User: The target is shikimate kinase from a Rhodothermales bacterium.

Target sequence: MASGKSSLGRNVAAELEFGFLDLDRAIEAEAEKTIRDIFREDGEQAFRAAESAALRATSDLHEHVIALGGGTLVAESNMDWALGHGIVVFLDLPEEELVRRLSRSRTRRPLVEAMLKNPGQLERTVAQLLAERRSAYEKAHLTFRPEKTTAPKNARLLVRCLLPLLEKEDRGSPD

Starting minibinder: SFLGRYDSEEELDRAQADYQRRQAGGHAERVRERLRAAGLSPEDWPRIFYIEEPLDPASDSALR

All structures and binding changes here are computer predictions, not laboratory measurements.

What happens with E52→P, E53→S, L55→I and R64→K?

Model: Binder E52 hydrogen-bonds to target V89, L91 and Y137, and E53 pairs with target R101. L55 touches the target's V126, L129 and L130, and R64 its F39. The step is a predicted loss, with no reliable placement of the binder. Proline lacks a backbone NH, so it may disrupt strand pairing. The starting design remains the template.

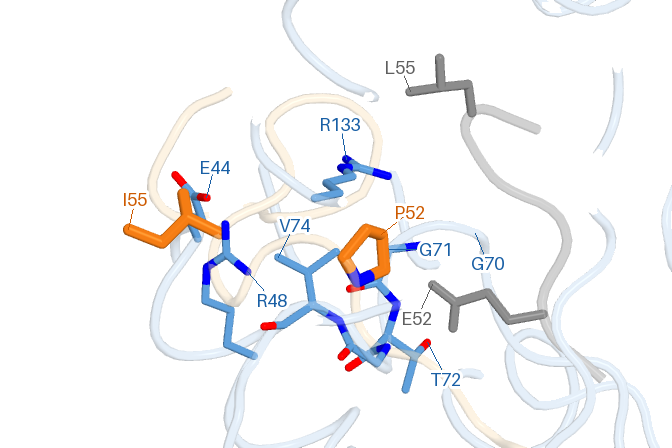
E52→P and L55→I overlaid on the earlier pose near target G70, L73 and R133, with old side chains gray, new ones orange and target residues blue. Here and below, any dashes link polar atoms that lie close in one sampled model; the text counts only contacts that most of the models share.

User: What about Q16→D, I48→V, I51→Y and E52→D?

Model: Binder Q16 touches target L157, while strand residues I48, I51 and E52 pair with target I87, I66 and V89, respectively. A loss is predicted, and the pose is again uncertain. Aspartate may be too short for E52's hydrogen bonds, though no mutation is isolated.

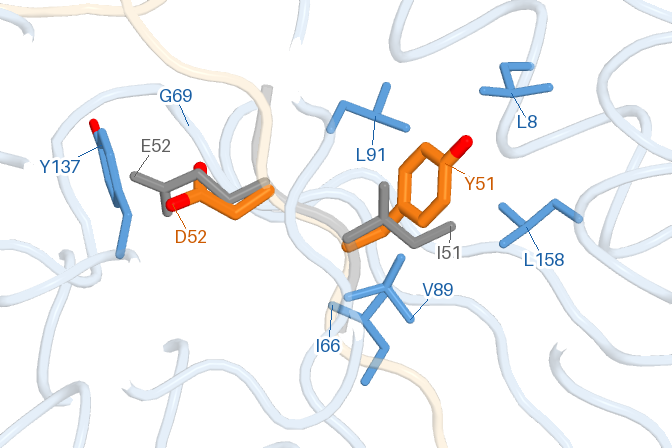
E52→D and I51→Y near target I66, V89, L91 and Y137.

User: And D13→Q, Q16→F, V31→S and W45→Y?

Model: Binder D13 pairs with target K153. Q16 touches the target's L157, V31 its H141 and L165, and W45 grazes its L165 and E167. Together they give a large predicted gain and become the template. The pose shifts: F16 lies against target A26, I27, E30, A50, A53 and A54, and Q13 against R56 and A57. Binder S31 bonds to target E63, Y45 grazes D170, and the binder's R5 and Y6 bond to E30. Small alanines plausibly leave room for an aromatic ring, but credit is shared.

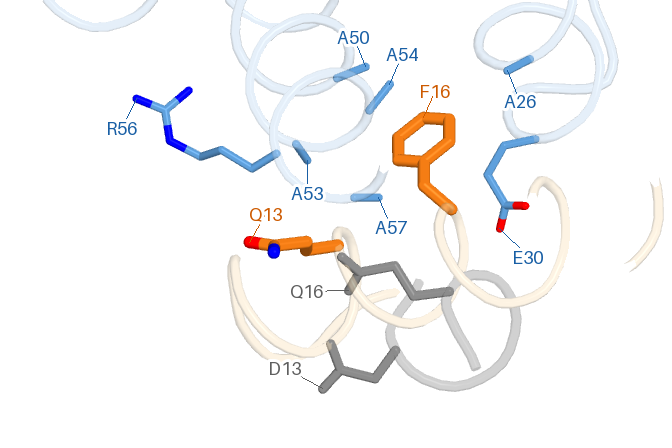
Q16→F and D13→Q, with the old binder overlaid on the new pose, near target A26, A53 and A57.

User: What do S31→R, Y45→D, F49→I and E52→P do?

Model: Binder S31 bonds to target E63, and Y45 grazes D170. On the binder's strand, F49 touches target L16, F18 and L162, and E52 bonds to G71, T72, L73 and Y137. The predicted loss is large. The pose moves, binder R31 and D45 have no steady partners, I49 covers less surface, and P52 loses glutamate's hydrogen bonds, a likely cause.

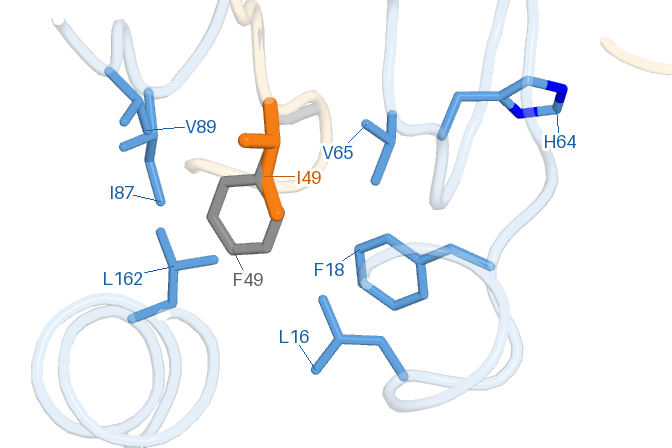
F49→I near target L16, F18, V65 and L162.

User: How about D44→Y and P54→N?

Model: Binder D44 has no steady partner, while P54 nestles among target F90, L98, L130 and Y137. This brings a large predicted loss and no dependable pose. Polar asparagine probably suits that hydrophobic pocket poorly.

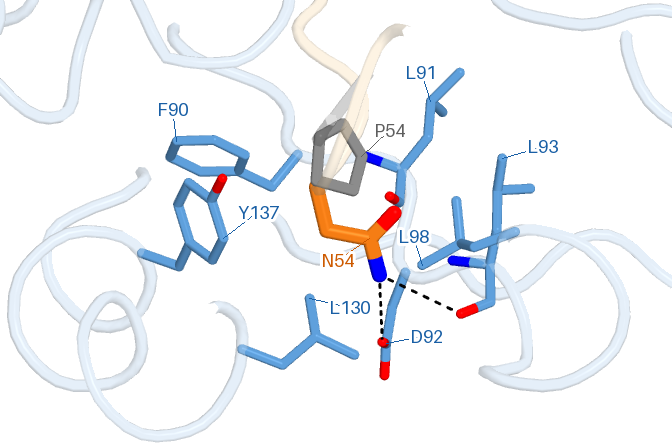
P54→N near target F90, L98, L130 and Y137.

User: And Y50→L with E52→F?

Model: Binder Y50 lies among target L55, I66, A82 and V88 and bonds to T58, while E52 bonds to target L73 and Y137. A large loss is predicted, with the placement unresolved. Neither new side chain can make those hydrogen bonds, which may explain it.

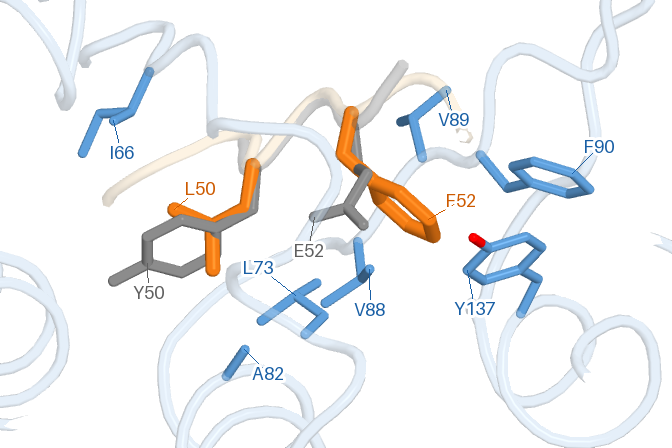
E52→F and Y50→L near target I66, L73, V88 and Y137.

User: What follows from L3→F and Y45→E?

Model: Binder L3 touches target A46, and Y45 grazes D170. The result is a large predicted loss. Neither replacement holds a contact, and binder F16 moves to target L157 as the bonds to E30 disappear. Repulsion from target D170 might contribute.

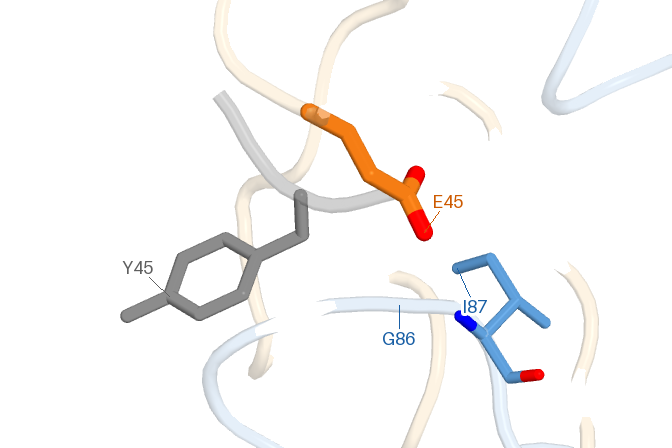
Y45→E, with the old binder overlaid on the new pose, near target G86 and I87.

User: What about A24→K and S59→V?

Model: Binder A24 brushes target L61 and H64, and S59 bonds to target D24 and G70. The pair gives a large predicted loss. The pose shifts, binder K24 finds no partner, and V59 touches target I35, F47 and G69 without hydrogen bonding. Serine's small, polar side chain probably fits better.

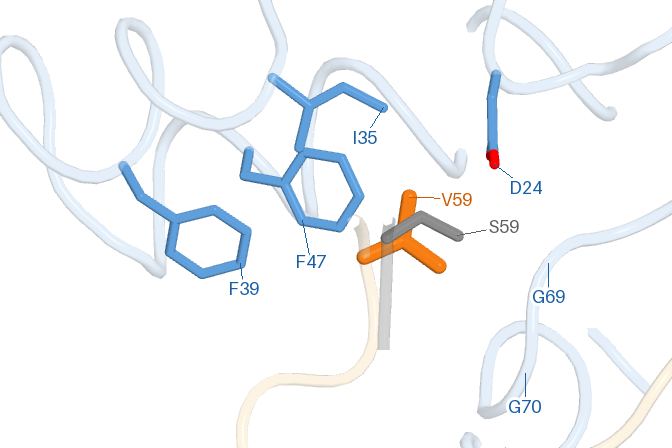
S59→V near target D24, I35, F47 and G70.

User: And A28→E with F49→I?

Model: Binder A28 touches target H62, and F49 meets target L16, F18, V65, I87, L162 and L166. This is a predicted gain, and both mutations enter the template. Binder E28 bonds to target H62's side chain and backbone, and H27 gains a bond to that backbone, perhaps anchoring the second helix. I49 keeps the strand pairing, so it probably was not the main problem earlier.

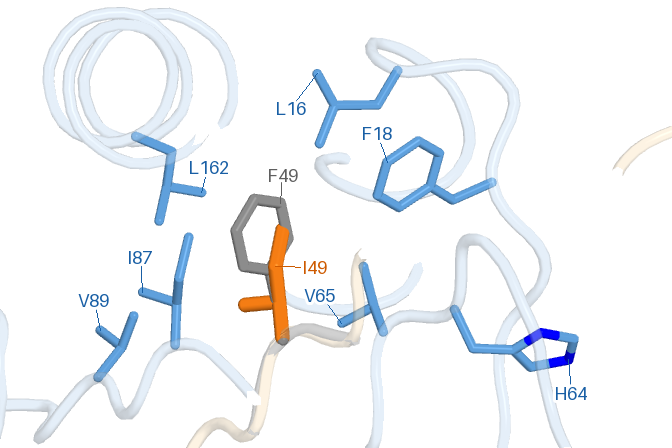
F49→I near target F18, H64, V65 and L162.

User: What do Q20→L, R21→L and S31→V do?

Model: Binder Q20 bonds to the backbone of target A54 and T58, R21 pairs with target D60, and S31 bonds to E63. A gain is predicted, making this the template. Binder L20 sits against target L21, A57, T58 and L61, while the binder's L21 and V31 touch D60 and E63, respectively. Burying leucine in that mostly nonpolar patch may outweigh the lost polar bonds.

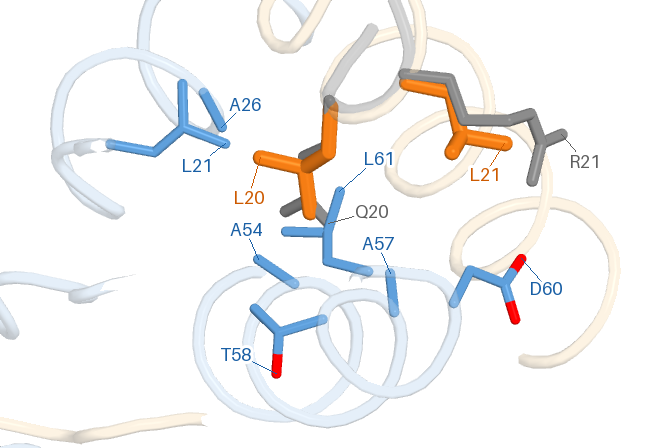
Q20→L and R21→L near target L21, A57, D60 and L61.

User: How about L20→I, V31→M, I51→F and L63→A?

Model: Binder L20 touches the patch around target T58, V31 touches E63 and I51 touches V65. Binder L63 meets target L102, V112 and L129. They produce a large predicted loss. Binder I20 loses target T58, M31 adds H62, and A63 only skims R109 and V112. F51 reaches target L8, V12 and L158, but extra contact may mean crowding, and alanine gives up hydrophobic burial.

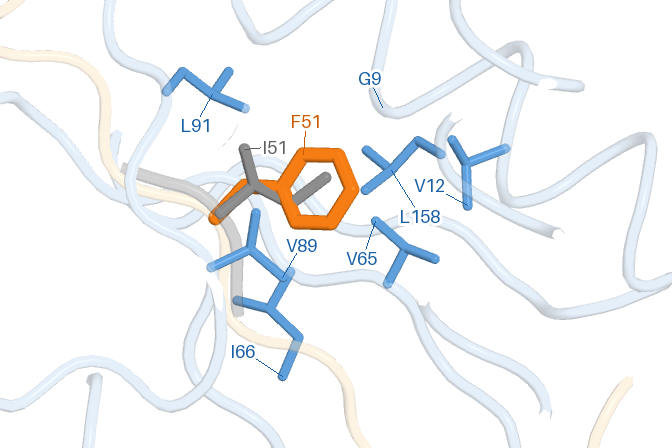
I51→F near target V12, V65, L91 and L158.

User: And A17→Y, I49→T, P54→F and D60→Y?

Model: Binder A17 grazes target A57 and D60. I49 touches the target's F18 and V65, P54 fills the pocket by its F90, and binder D60 pairs with its R133. The prediction is a large loss, without a trustworthy pose. Overfilling the pocket or removing the salt bridge could each contribute.

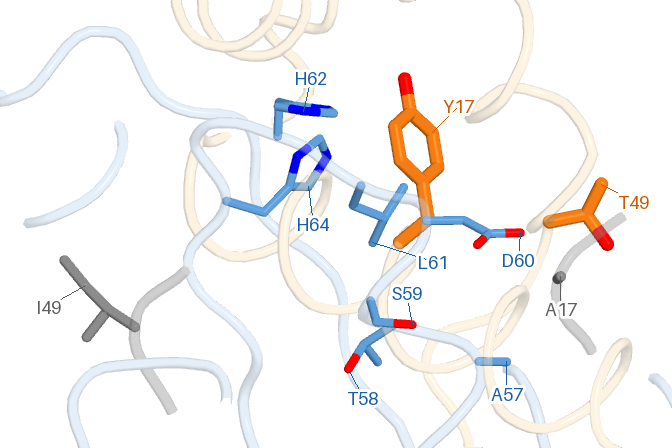
I49→T and A17→Y overlaid on the earlier pose near target A57, D60 and H64.

User: What about L12→I, H27→T and S59→Y?

Model: Binder L12 touches target A53, H27 bonds to the backbone of target H62 and E63, and S59 bonds to D24 and G70. Here the predicted loss is large. Binder I12 keeps its contact, T27 has none, and Y59 trades serine's bonds for one to target R25. Threonine seems too short and tyrosine too bulky.

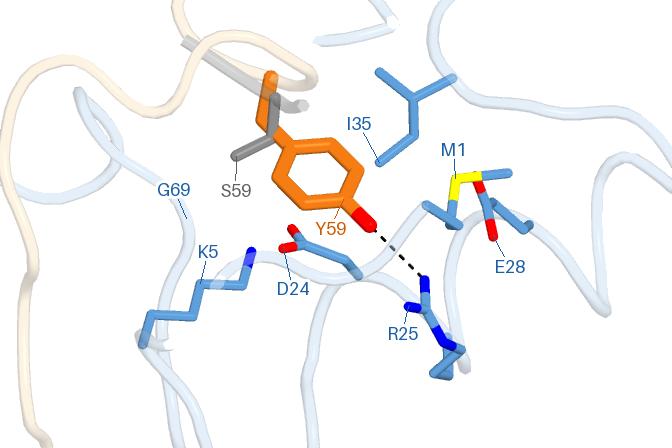
S59→Y near target D24, R25 and I35.

User: And L21→F with R64→F?

Model: Binder L21 touches target D60, and R64 lies by target F39 and the similarly charged R109. Predicted binding is essentially unchanged, so the template stays. Binder F64 removes the like-charge pairing and adds target I35 and R36, while F21 loses contact. The effects may cancel.

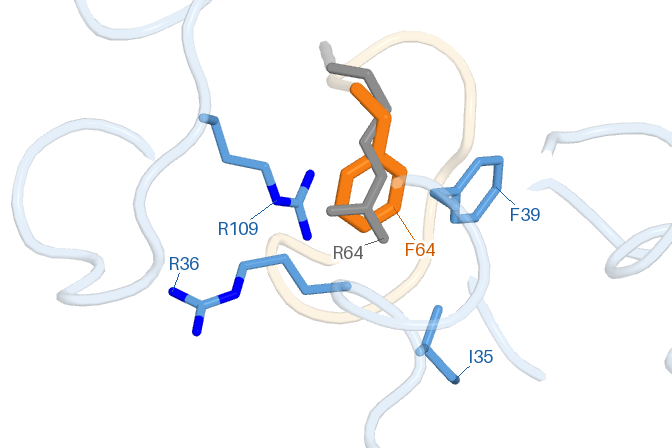
R64→F near target I35, R36, F39 and R109.

User: What do Q23→M and V31→L do?

Model: Binder Q23 touches target L21, and V31 touches E63. The outcome is a predicted loss. Binder M23 keeps its contact and L31 adds target H62, but the binder's H27 and P42 lose their bonds to H62. A larger residue at 31 may displace its neighbours.

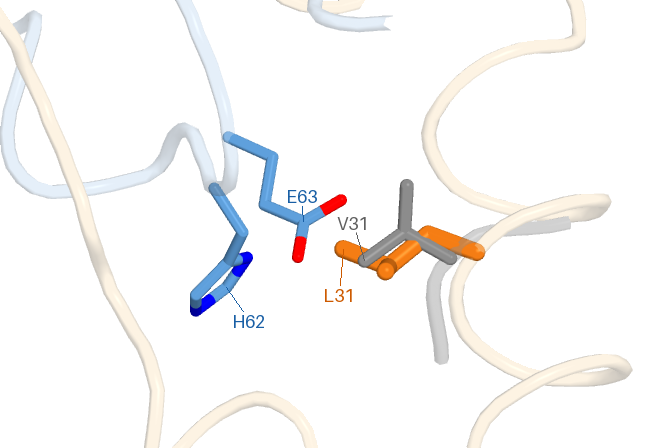
V31→L near target H62 and E63.

User: How about L12→V and R34→N?

Model: Binder L12 touches target A53, and R34 pairs with E63. These bring a predicted loss. Binder V12 keeps its contact, but N34 has no partner, so the missing salt bridge may matter. The binder's S1 and F2 also lose target D42, for unclear reasons.

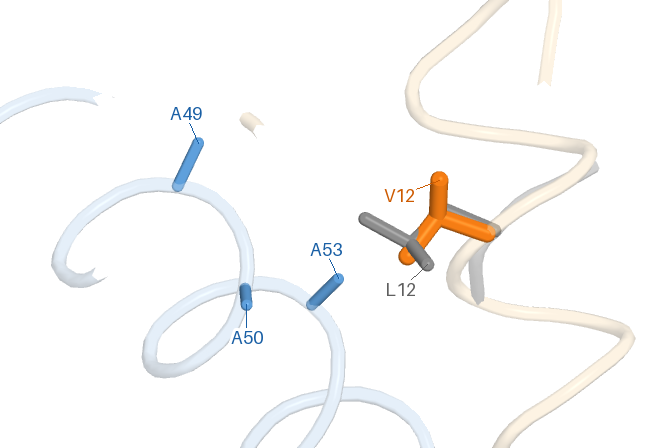
L12→V near target A49, A50 and A53.

User: And F16→W, Y45→L and R47→E?

Model: Binder F16 covers the alanine-rich patch, Y45 touches target D170, and R47 forms salt bridges with target E63 and D170. A large predicted loss follows. Binder W16 loses target A50, L45 only brushes H62, and E47 keeps just backbone bonds. Reversing the charge beside acidic residues is a likely cause.

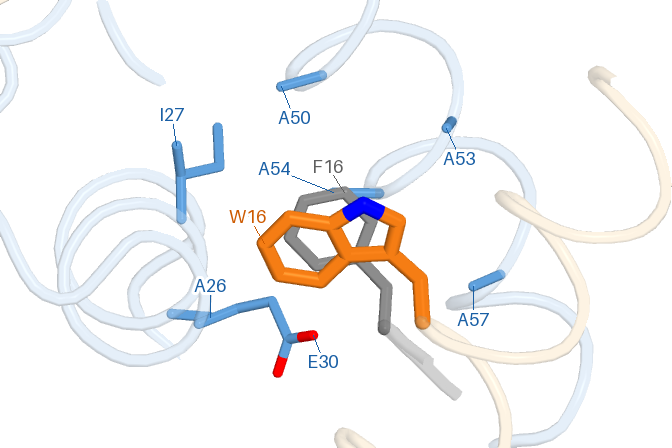
F16→W near target A26, E30, A50 and A53.

User: What about H27→T, L40→I, E43→S and S61→I?

Model: Binder H27 bonds to target H62 and E63, L40 has no steady partner, E43 grazes H62, and S61 bonds to target E44 and R48. The step yields a predicted loss. Binder I40 and S43 change little, while T27 and I61 give up their hydrogen bonds, which probably accounts for it.

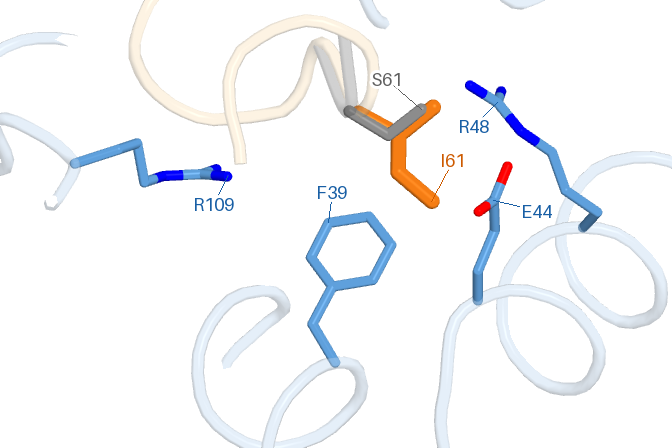
S61→I near target F39, E44 and R48.

User: Which design is best, and what does this target want?

Model: The best carries D13→Q, Q16→F, Q20→L, R21→L, A28→E, W45→Y and F49→I, with position 31 back to valine. It is a large predicted gain over the start, with a confidently modelled interface.

Final sequence: SFLGRYDSEEELQRAFADYLLRQAGGHEERVRERLRAAGLSPEDYPRIIYIEEPLDPASDSALR

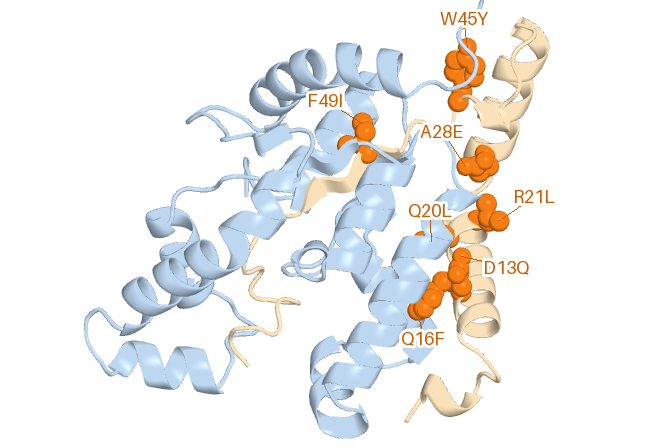
The final complex, with the target pale blue, the binder pale orange and side chains that differ from the start as orange spheres.

Mutations came in groups, so single-position preferences are inferences. The predictions favor a binder strand at 48–52 that pairs with the target's H64–L68 and I87–L91, with hydrophobic I49 and I51 and hydrogen-bonding Y50 and E52. In the following loop they favor compact P54, small polar serines at 59 and 61, acidic D60 facing target R133, and hydrophobic L63.

On the binder's helices, they favor aromatic F16 over the target's alanines, nonpolar L20 by target L61, and hydrogen-bonding H27 and E28 at target H62. Positive R34 and R47 suit target E63, with R47 also reaching D170.

They disfavor replacing binder E52 or P54, putting acids at 45 or 47, shortening H27, and adding bulk at 31, 51 or 59.